Editing a minibinder against 6-carboxy-5,6,7,8-tetrahydropterin synthase

The starting design was a 79-residue minibinder that laid its second helix and third strand against bacterial 6-carboxy-5,6,7,8-tetrahydropterin synthase. All structures and effects on binding described here are a prediction model's presumably reasonable estimates, not measurements.

Target sequence: MPRTATIDLFKESMKFSAGHFTIFSATERENLHGHNFTLRVRITGVVDDNGMLFDYRATKRRLIALCAAWNETLLLPERSPHLRLDTSDPAEVRARFGDELLRFLPRDVTLLPVVNVTLEELSRLIGERLAVDPEVGGDPTILAMVVEVASGPGQRIAWRWSRAGEGP

Starting design: GDPKIKWENPEYAEDEESRKAIEKIVKRLLRNMKLSGRKAKSIRVRLVSDDKEKGEREWLIDITEEKGGPTELYIILDV

Predicted structure:
Amino acid sequence: MPRTATIDLFKESMKFSAGHFTIFSATERENLHGHNFTLRVRITGVVDDNGMLFDYRATKRRLIALCAAWNETLLLPERSPHLRLDTSDPAEVRARFGDELLRFLPRDVTLLPVVNVTLEELSRLIGERLAVDPEVGGDPTILAMVVEVASGPGQRIAWRWSRAGEGP
Amino acid sequence: GDPKIKWENPEYAEDEESRKAIEKIVKRLLRNMKLSGRKAKSIRVRLVSDDKEKGEREWLIDITEEKGGPTELYIILDV
């Protein structure tokens, strides 16, 4: 059996302070608020004949850059059927929830291709991006990964991916 | 229709507070999946750790989707 090892990517810089609100229905959502989110990614792969895993330092740098891009922004869900987004005017992002209209400067907003801005959707989004990345999921020596997003003490959500047939 | 939750630790499923929290999370997950065009095939929940020193329980919600690999969620609830 090939040797395997797991790299645990968990750095102080893998964090982002961001605003959001959860949408529960066409008529109910949270008030806008924020969290100090943290990101932790564990990747399991085959150790090569030289005793090395894949080059995870590039992956770490990209995860840090992702956190930096989301930091100090409001995260809005592009795929919610309850939040209509209008970016036709480049000077503002307009978000309509029922009869409510929210307006933001584009620099203050990050639009995400998710149905809701929740820990489970954020961990899935990051995980799916890694799964299709040529240097991660596209690398046949990588067998599994766990993407964990937390919004503070006491609550963490992890998304698991494994190469077909590899199971946890 | 949505699959039923299979509780793999039935003695812990009687913890009403954890059960209600997990059922609420599963309901939200299933709704978000449907909105994304994904469909759950099975849902299993088990207690994977009970750290009494930290007052933390870690629950695994294992949702198998019709497409793609297994989706697993780890939820840590304060006790």
């Amino acid at each position: 059996m090939p040797r395997t090892a797991t790299i645990d990517l968990f750095k102080e810089s893998m964090k982002f302070s961001a605003g959001h609100f959860t949408i529960f229905s066409a008529t109910e959502r949270e008030n806008l608020h924020g969290h100090n989110f943290t990101l932790r990614v564990r990747i399991t792969g085959v150790v090569d004949d030289n005793g090395m895993l894949f080059d995870y330092r590039a992956t770490k740098r990209r995860l840090i850059a992702l956190c930096a891009a989301w930091n100090e922004t409001l995260l809005l869900p592009e795929r919610s059927p309850h939040l209509r987004l209008d970016t036709s005017d480049p000077a503002e992002v307009r978000a309509r929830f029922g009869d409510e209209l929210l307006r933001f400067l584009p620099r203050d907003v990050t639009l995400l291709p998710v149905v809701n801005v929740t820990l489970e959707e954020l961990s899935r989004l990051i995980g799916e991006r890694l799964a299709v990345d040529p240097e991660v999921g596209g690398d046949p020596t990588i067998l599994a990964m766990v993407v964990e997003v937390a919004s503070g003490p006491g609550q963490r959500i992890a998304w698991r991916w494994s190469r077909a047939g590899e199971g946890p | 229709g949505d699959p039923k939750i299979k509780w793999e630790n039935p003695e812990y499923a009687e913890d009403e507070e954890s059960r209600k929290a997990i059922e609420k999370i599963v309901k939200r997950l299933l709704r978000n999946m449907k909105l994304s065009g994904r469909k759950a095939k099975s849902i299993r929940v088990r207690l994977v750790s009970d750290d009494k020193e930290k007052g933390e329980r870690e629950w695994l919600i294992d949702i198998t989707e019709e497409k793609g690999g297994p989706t697993e969620l780890y939820i840590i609830l304060d006790v």

The binder's helix met target Pro81, His82, Val115, Asn116 and Glu120, while its strand ran along target Arg156 to Arg160. Each trial modified the parent, the best design so far. Throughout, edited residues belong to the binder and their contact partners to the target.

Trial 1 changed Asn32 to Tyr, Ser36 to Asp and Pro70 to Trp. Asn32 had touched Val115 and hydrogen-bonded to Asn116, while the others grazed Val115 and Ser162, respectively. The variant was a poorer predicted binder and could not be placed reliably. Tyrosine may have been too bulky for the asparagine's site.

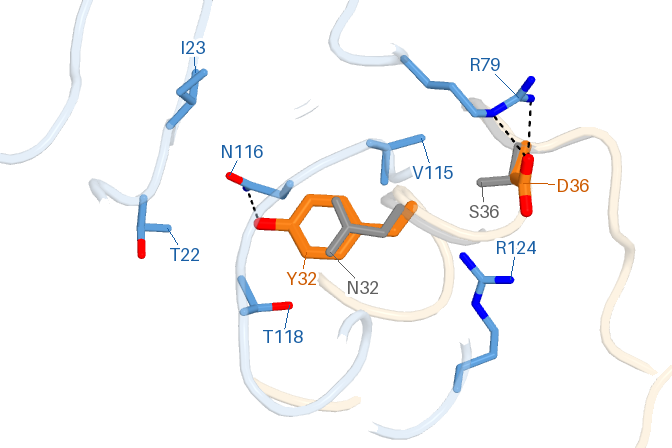
Asn32 to Tyr and Ser36 to Asp near Val115 and Asn116, with old side chains gray, new ones orange and target residues blue. These views use one predicted model apiece and draw its polar contacts as dashes; the discussion ignores those that don't recur across predictions.

Trial 2 combined Ser36 to Leu, Arg38 to Gln, Glu56 to Lys and Thr71 to Val. Arg38, in a loop, had formed a salt bridge with Glu121, Thr71 had rested on Trp159, and Glu56 had lacked a steady partner. A poorer predicted binder resulted, its position uncertain, perhaps because neutral glutamine cannot form that bridge.

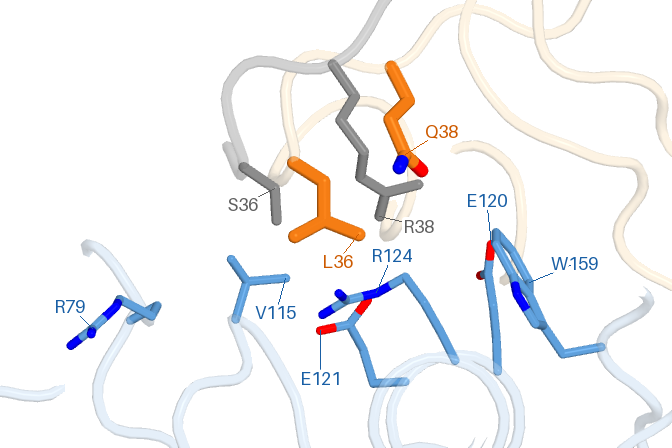
Ser36 to Leu and Arg38 to Gln near target Val115, Glu121 and Arg124.

In trial 3, Asn32 to His and Ser36 to Gln altered the helix beside Val115, while Thr71 to Leu and Asp78 to His altered the strand near Trp159 and Gly154. This too was a poorer predicted binder, without a dependable placement. The larger helix residues possibly crowded the target loop.

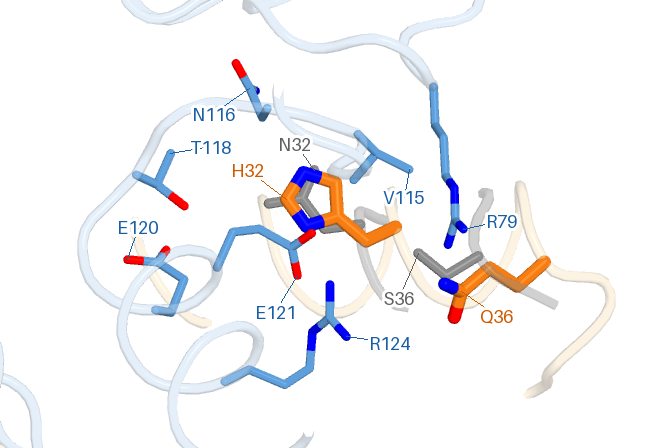
Asn32 to His and Ser36 to Gln near target Val115 and Asn116.

Trial 4 changed Leu35 to Phe, Arg38 to Asn and Thr71 to Ser. Leu35 had nestled against Pro81 and Val115. The edits gave a poorer predicted binder with no settled position. A rigid ring may fit there less readily than leucine, though the charge facing Glu121 was also removed.

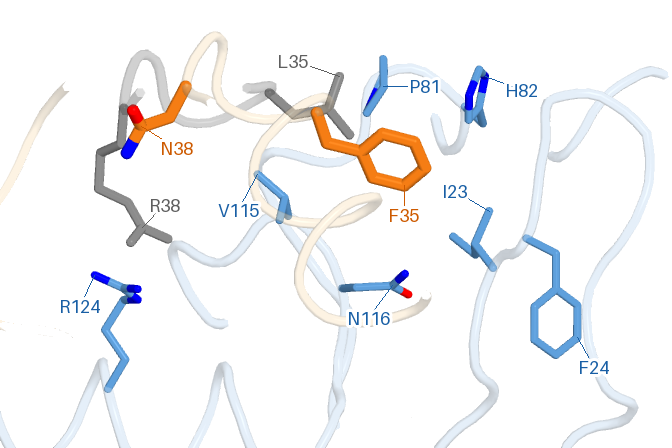
Leu35 to Phe and Arg38 to Asn near target Pro81, Val115 and Arg124.

Trial 5 introduced Ser36 to Thr, Ile75 to Val and Ile76 to Glu. The two strand isoleucines had lain against Ile157 and Arg156. The result was a poorer predicted binder whose arrangement remained unclear, possibly reflecting the loss of nonpolar surface.

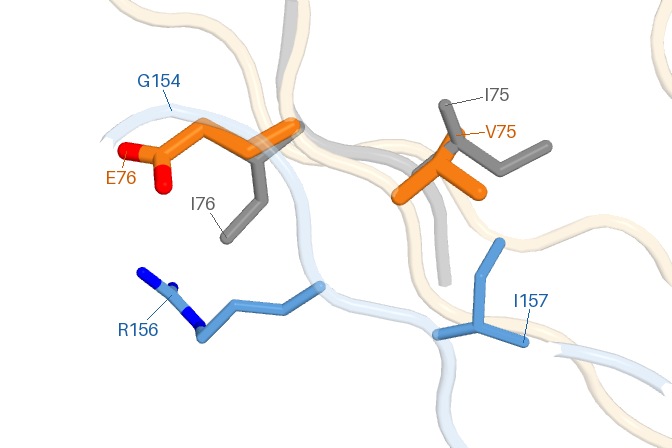
Ile76 to Glu and Ile75 to Val, overlaid on the parent's pose, near target Arg156 and Ile157.

Trial 6 made the edits Leu29 to Tyr, Arg38 to Ile and Tyr74 to Asp. Leu29 had touched Glu120, and Tyr74 had covered Ala158 and hydrogen-bonded to Arg160. This variant was a poorer predicted binder and lacked a trustworthy pose. Aspartate, short and ill-suited to strands, may have been an inadequate substitute for the ring.

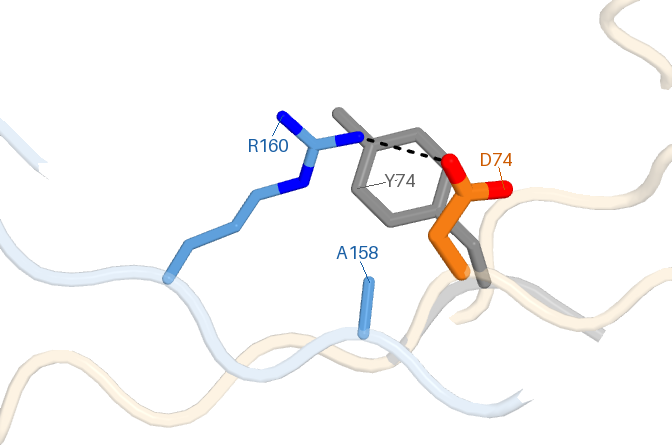
Tyr74 to Asp near target Ala158 and Arg160.

Trial 7 changed Arg28 to Pro, Asn32 to Trp and Ile76 to Ser, replacing a salt bridge partner of Glu120 and the neighbors of Asn116 and Arg156. It produced a poorer predicted binder with no reliable contacts to inspect. Proline plausibly disturbed the helix.

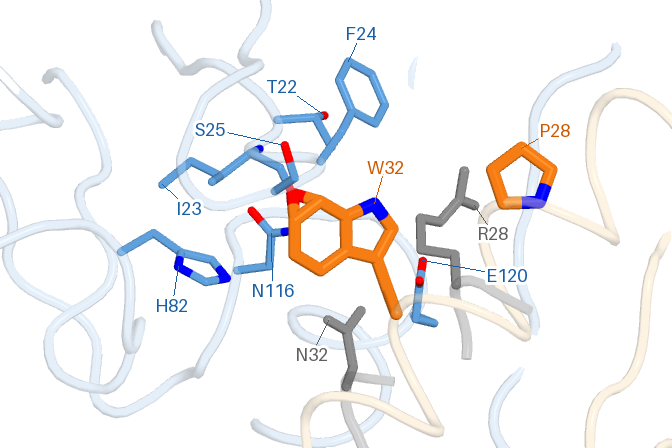
Asn32 to Trp and Arg28 to Pro near target Phe24, Asn116 and Glu120.

Trial 8 combined Asn32 to Asp, Arg38 to Met, Thr71 to Ile and Tyr74 to Asn, at positions facing Asn116, Glu121, Trp159 and Arg160. Again the design was a poorer predicted binder, uncertainly placed. A more negative surface may have suited the target's Glu120 and Glu121 badly.

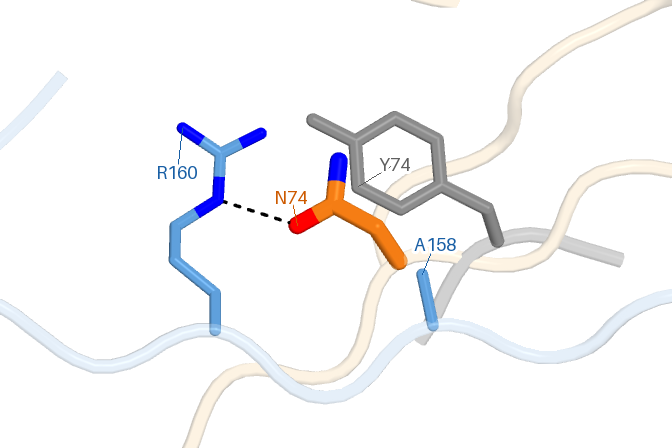
Tyr74 to Asn near target Ala158 and Arg160.

Trial 9 introduced Arg28 to Lys, Glu72 to Arg, Leu73 to Tyr and Leu77 to Glu. Arg28 and Glu72 had paired with Glu120 and Arg160, while the leucines only brushed the target. A poorer predicted binder emerged, without a clear pose. Reversing the charge opposite Arg160 was a likely contributor.

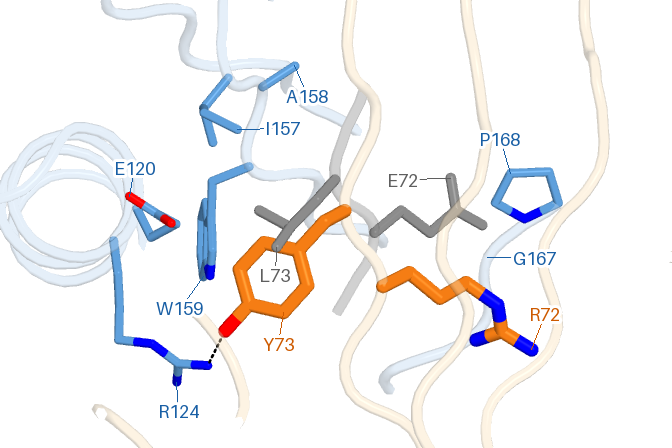
Glu72 to Arg and Leu73 to Tyr near target Ile157, Ala158 and Trp159.

Trial 10 changed Leu35 to Asn, Gly69 to Tyr, Leu73 to Ala and Tyr74 to Arg. Leu35 had contacted Pro81 and Val115, and Gly69, in a loop, had lacked a steady partner. Leu73 had skimmed Ile157 through Trp159, and Tyr74 had engaged Ala158 and Arg160. This was a far better predicted binder and became the parent.

The binder shifted. Tyr69 lay against Trp159 and Trp161, hydrogen-bonding to the latter, and Ala73 took over contact with Ile157 from binder Ile75. Arg74 made a backbone hydrogen bond with Arg156 despite their like charges. Asn35 kept the leucine's partners, and binder Asn32 gained a hydrogen bond to Glu120. An aromatic anchor and a smaller residue at 73 may have let the strands pair in a new alignment, although no edit was tested alone.

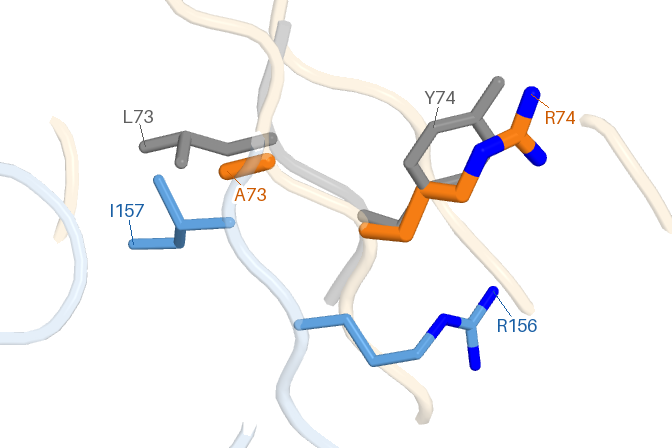
Tyr74 to Arg and Leu73 to Ala near target Arg156 and Ile157, with the old binder overlaid on the new pose.

Trial 11 combined Ala21 to Tyr, Asn35 to Leu and Asp62 to Ala. Ala21, in the helix, had made no steady contact, Asn35 had met Pro81 and Val115, and Asp62, in the second strand, had grazed Pro168. The variant was a far poorer predicted binder and could not be positioned with confidence. The parent's contacts did not explain why.

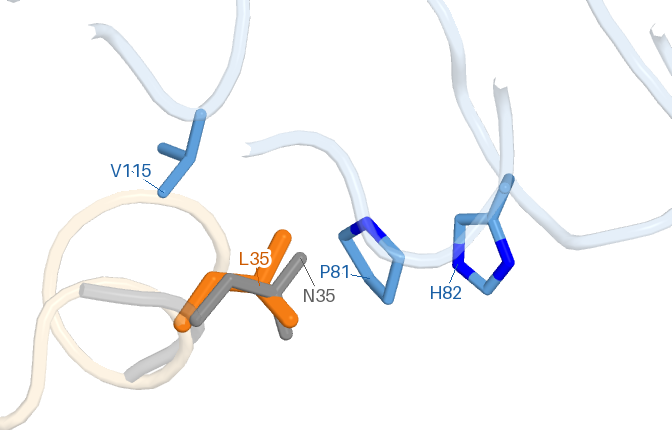
Asn35 to Leu near target Pro81, His82 and Val115.

Trial 12 repeated Asn35 to Leu and Asp62 to Ala, now with Ser18 to His at a helix position without a steady partner. The combination was a far better predicted binder and was carried forward. Leu35 sat against Pro81 and Val115, plausibly suiting these nonpolar residues better than asparagine, while His18 and Ala62 made no lasting contact. The contrast with trial 11 implied that Tyr21 hurt, His18 helped, or both.

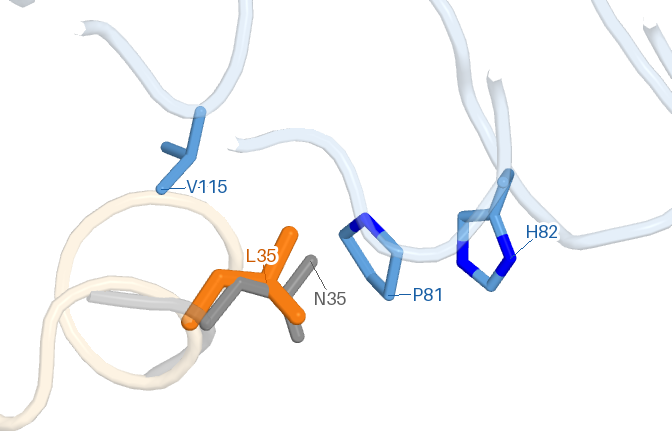
Asn35 to Leu beside target Pro81, His82 and Val115.

Trial 13 changed Pro70 to Glu, Arg74 to Ile, Ile75 to Val and Ile76 to Thr. Ile75 had touched Gln155, and the others had made backbone hydrogen bonds with Arg160, Arg156 and Gly154, respectively. A far poorer predicted binder resulted. Glu70 added a salt bridge with Arg160, but Thr76 lost the bond to Gly154, Val75 left Gln155, and binder Tyr69 lost its hydrogen bond to Trp161. Loosening at both ends of the strand may have outweighed the new charge pair.

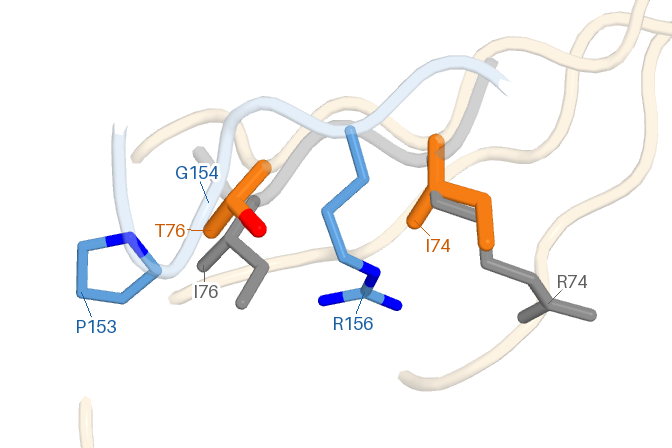
Arg74 to Ile and Ile76 to Thr near target Pro153, Gly154 and Arg156.

Trial 14 introduced Arg31 to Leu, Glu58 to Trp and Ile76 to Tyr. Arg31 and Ile76 had hydrogen-bonded to the backbones of Phe24 and Gly154, and Glu58 had formed a salt bridge with Arg156. The design was a poorer predicted binder. Tyr76 kept its backbone bond, while Leu31 simply leaned on Phe24 and Trp58 on Gly154. Nonpolar contact apparently did not repay the lost polar interactions.

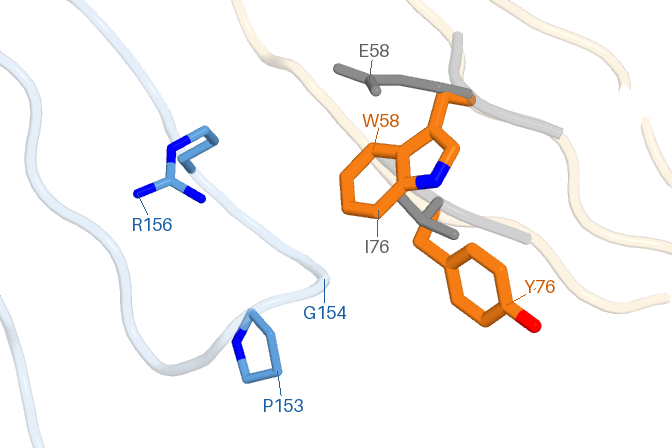
Ile76 to Tyr and Glu58 to Trp near target Pro153, Gly154 and Arg156.

Trial 15 combined Leu29 to Phe, Glu58 to Ser, Glu72 to Ala and Ile76 to Val. The glutamates had paired with Arg156 and Arg160, Leu29 had touched Glu120, and Ile76 had bonded to Gly154. This gave a far poorer predicted binder with no dependable pose, perhaps because both target arginines lost their acidic partners.

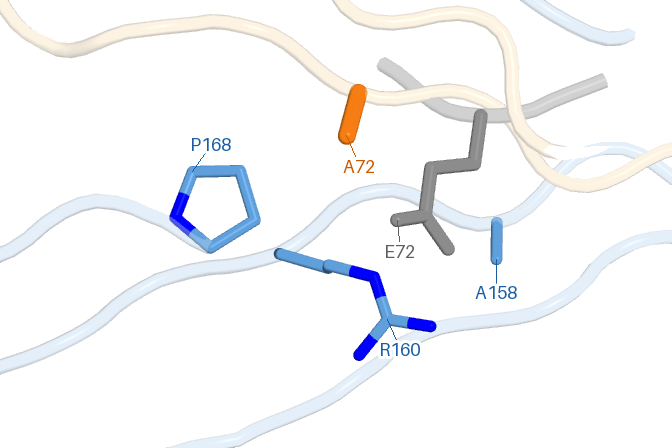
Glu72 to Ala near target Ala158 and Arg160.

Trial 16 changed Glu14 to Thr, Ile25 to Val, Arg28 to Asp and Ile75 to Val. The first two had lacked steady contacts, while Arg28 had paired with Glu120 and Ile75 had touched Gln155. The variant was a comparable predicted binder, and the parent was retained. Asp28 only grazed Glu120, Val75 brushed Gly154, and binder Arg31 lost its bond to Phe24, suggesting that the former contacts were dispensable here.

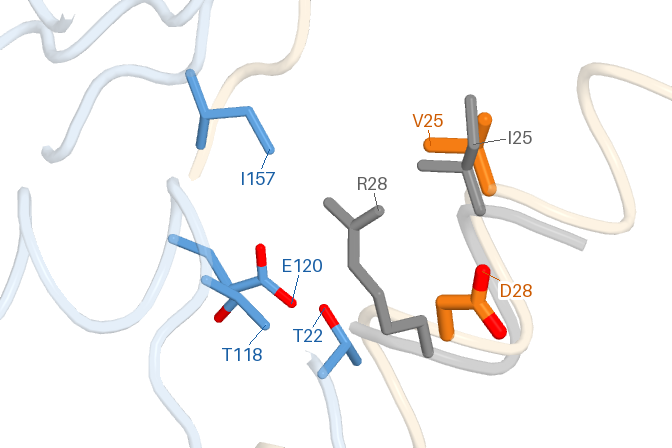
Arg28 to Asp and Ile25 to Val near target Thr118, Glu120 and Ile157.

Trial 17 made the edits Leu29 to Ile, Asn32 to Ser, Leu35 to Lys and Ala73 to Arg. Asn32 had hydrogen-bonded to Asn116, Thr118 and Glu120, while Leu29 had met Glu120, Leu35 had met Pro81 and Val115, and Ala73 had met Ile157. The outcome was a far poorer predicted binder, its placement unresolved. Serine may have been too short for those bonds, and the long charged residues unsuited to nonpolar partners.

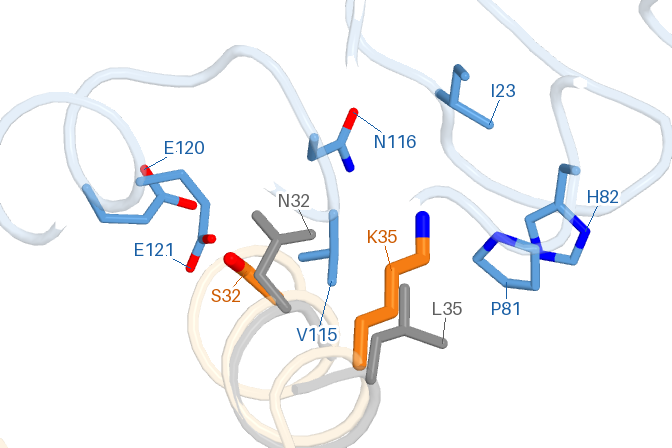
Asn32 to Ser and Leu35 to Lys, overlaid on the parent's pose, near target Pro81, Val115 and Asn116.

Trial 18 changed Arg31 to Leu, Tyr69 to Trp and Ala73 to Arg. Arg31 had bonded to Phe24, Tyr69 had engaged Trp159 and Trp161, and Ala73 had rested on Ile157. It yielded a far poorer predicted binder without a reliable pose. Arg73, shared with trial 17, may have obstructed strand pairing, though the larger ring at 69 could also have contributed.

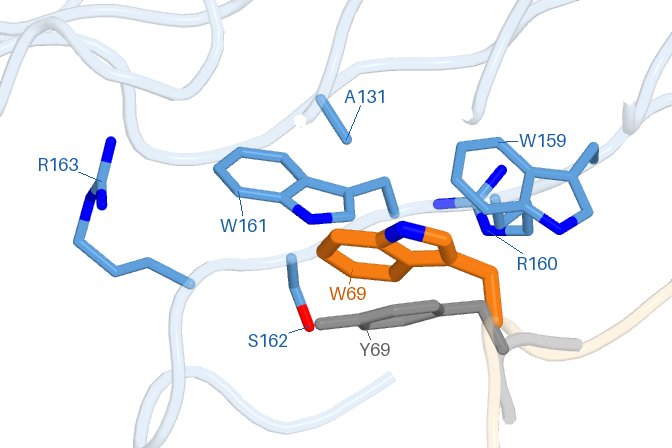
Tyr69 to Trp, overlaid on the parent's pose, near target Trp159 and Trp161.

The best design came from trial 12 and was a far better predicted binder than the start, with a confidently modelled interface. It carried Ser18 to His, Asp62 to Ala, Gly69 to Tyr, Leu73 to Ala and Tyr74 to Arg, with Leu35 restored.

Final design: GDPKIKWENPEYAEDEEHRKAIEKIVKRLLRNMKLSGRKAKSIRVRLVSDDKEKGEREWLIAITEEKGYPTEARIILDV

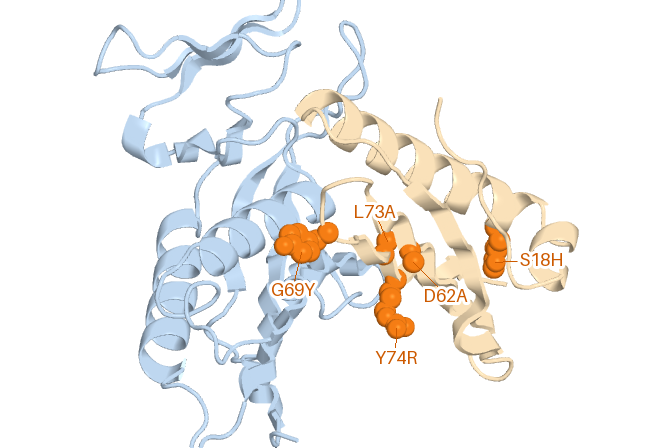
The final complex, with the target pale blue, the binder pale orange and side chains differing from the start as orange spheres.

Although edits were always tested in groups, the predictions favored a binder strand whose backbone at positions 70, 72, 74 and 76 paired with target Arg160, Ala158, Arg156 and Gly154. Around it, they favored tyrosine at 69 against Trp159 and Trp161, a small residue at 73 against Ile157, and glutamates at 58 and 72 opposite Arg156 and Arg160. Arginine at 74 was accommodated despite the neighboring positive charge. On the helix side, the preferred design had asparagine at 32 bonding to Asn116, Thr118 and Glu120, leucine at 35 covering Pro81 and Val115, and arginine at 38 pairing with Glu121. The predictions disfavored combinations that replaced Asn32, put a large residue at 73, removed the acidic partners of the target's arginines or loosened the backbone pairing at Gly154.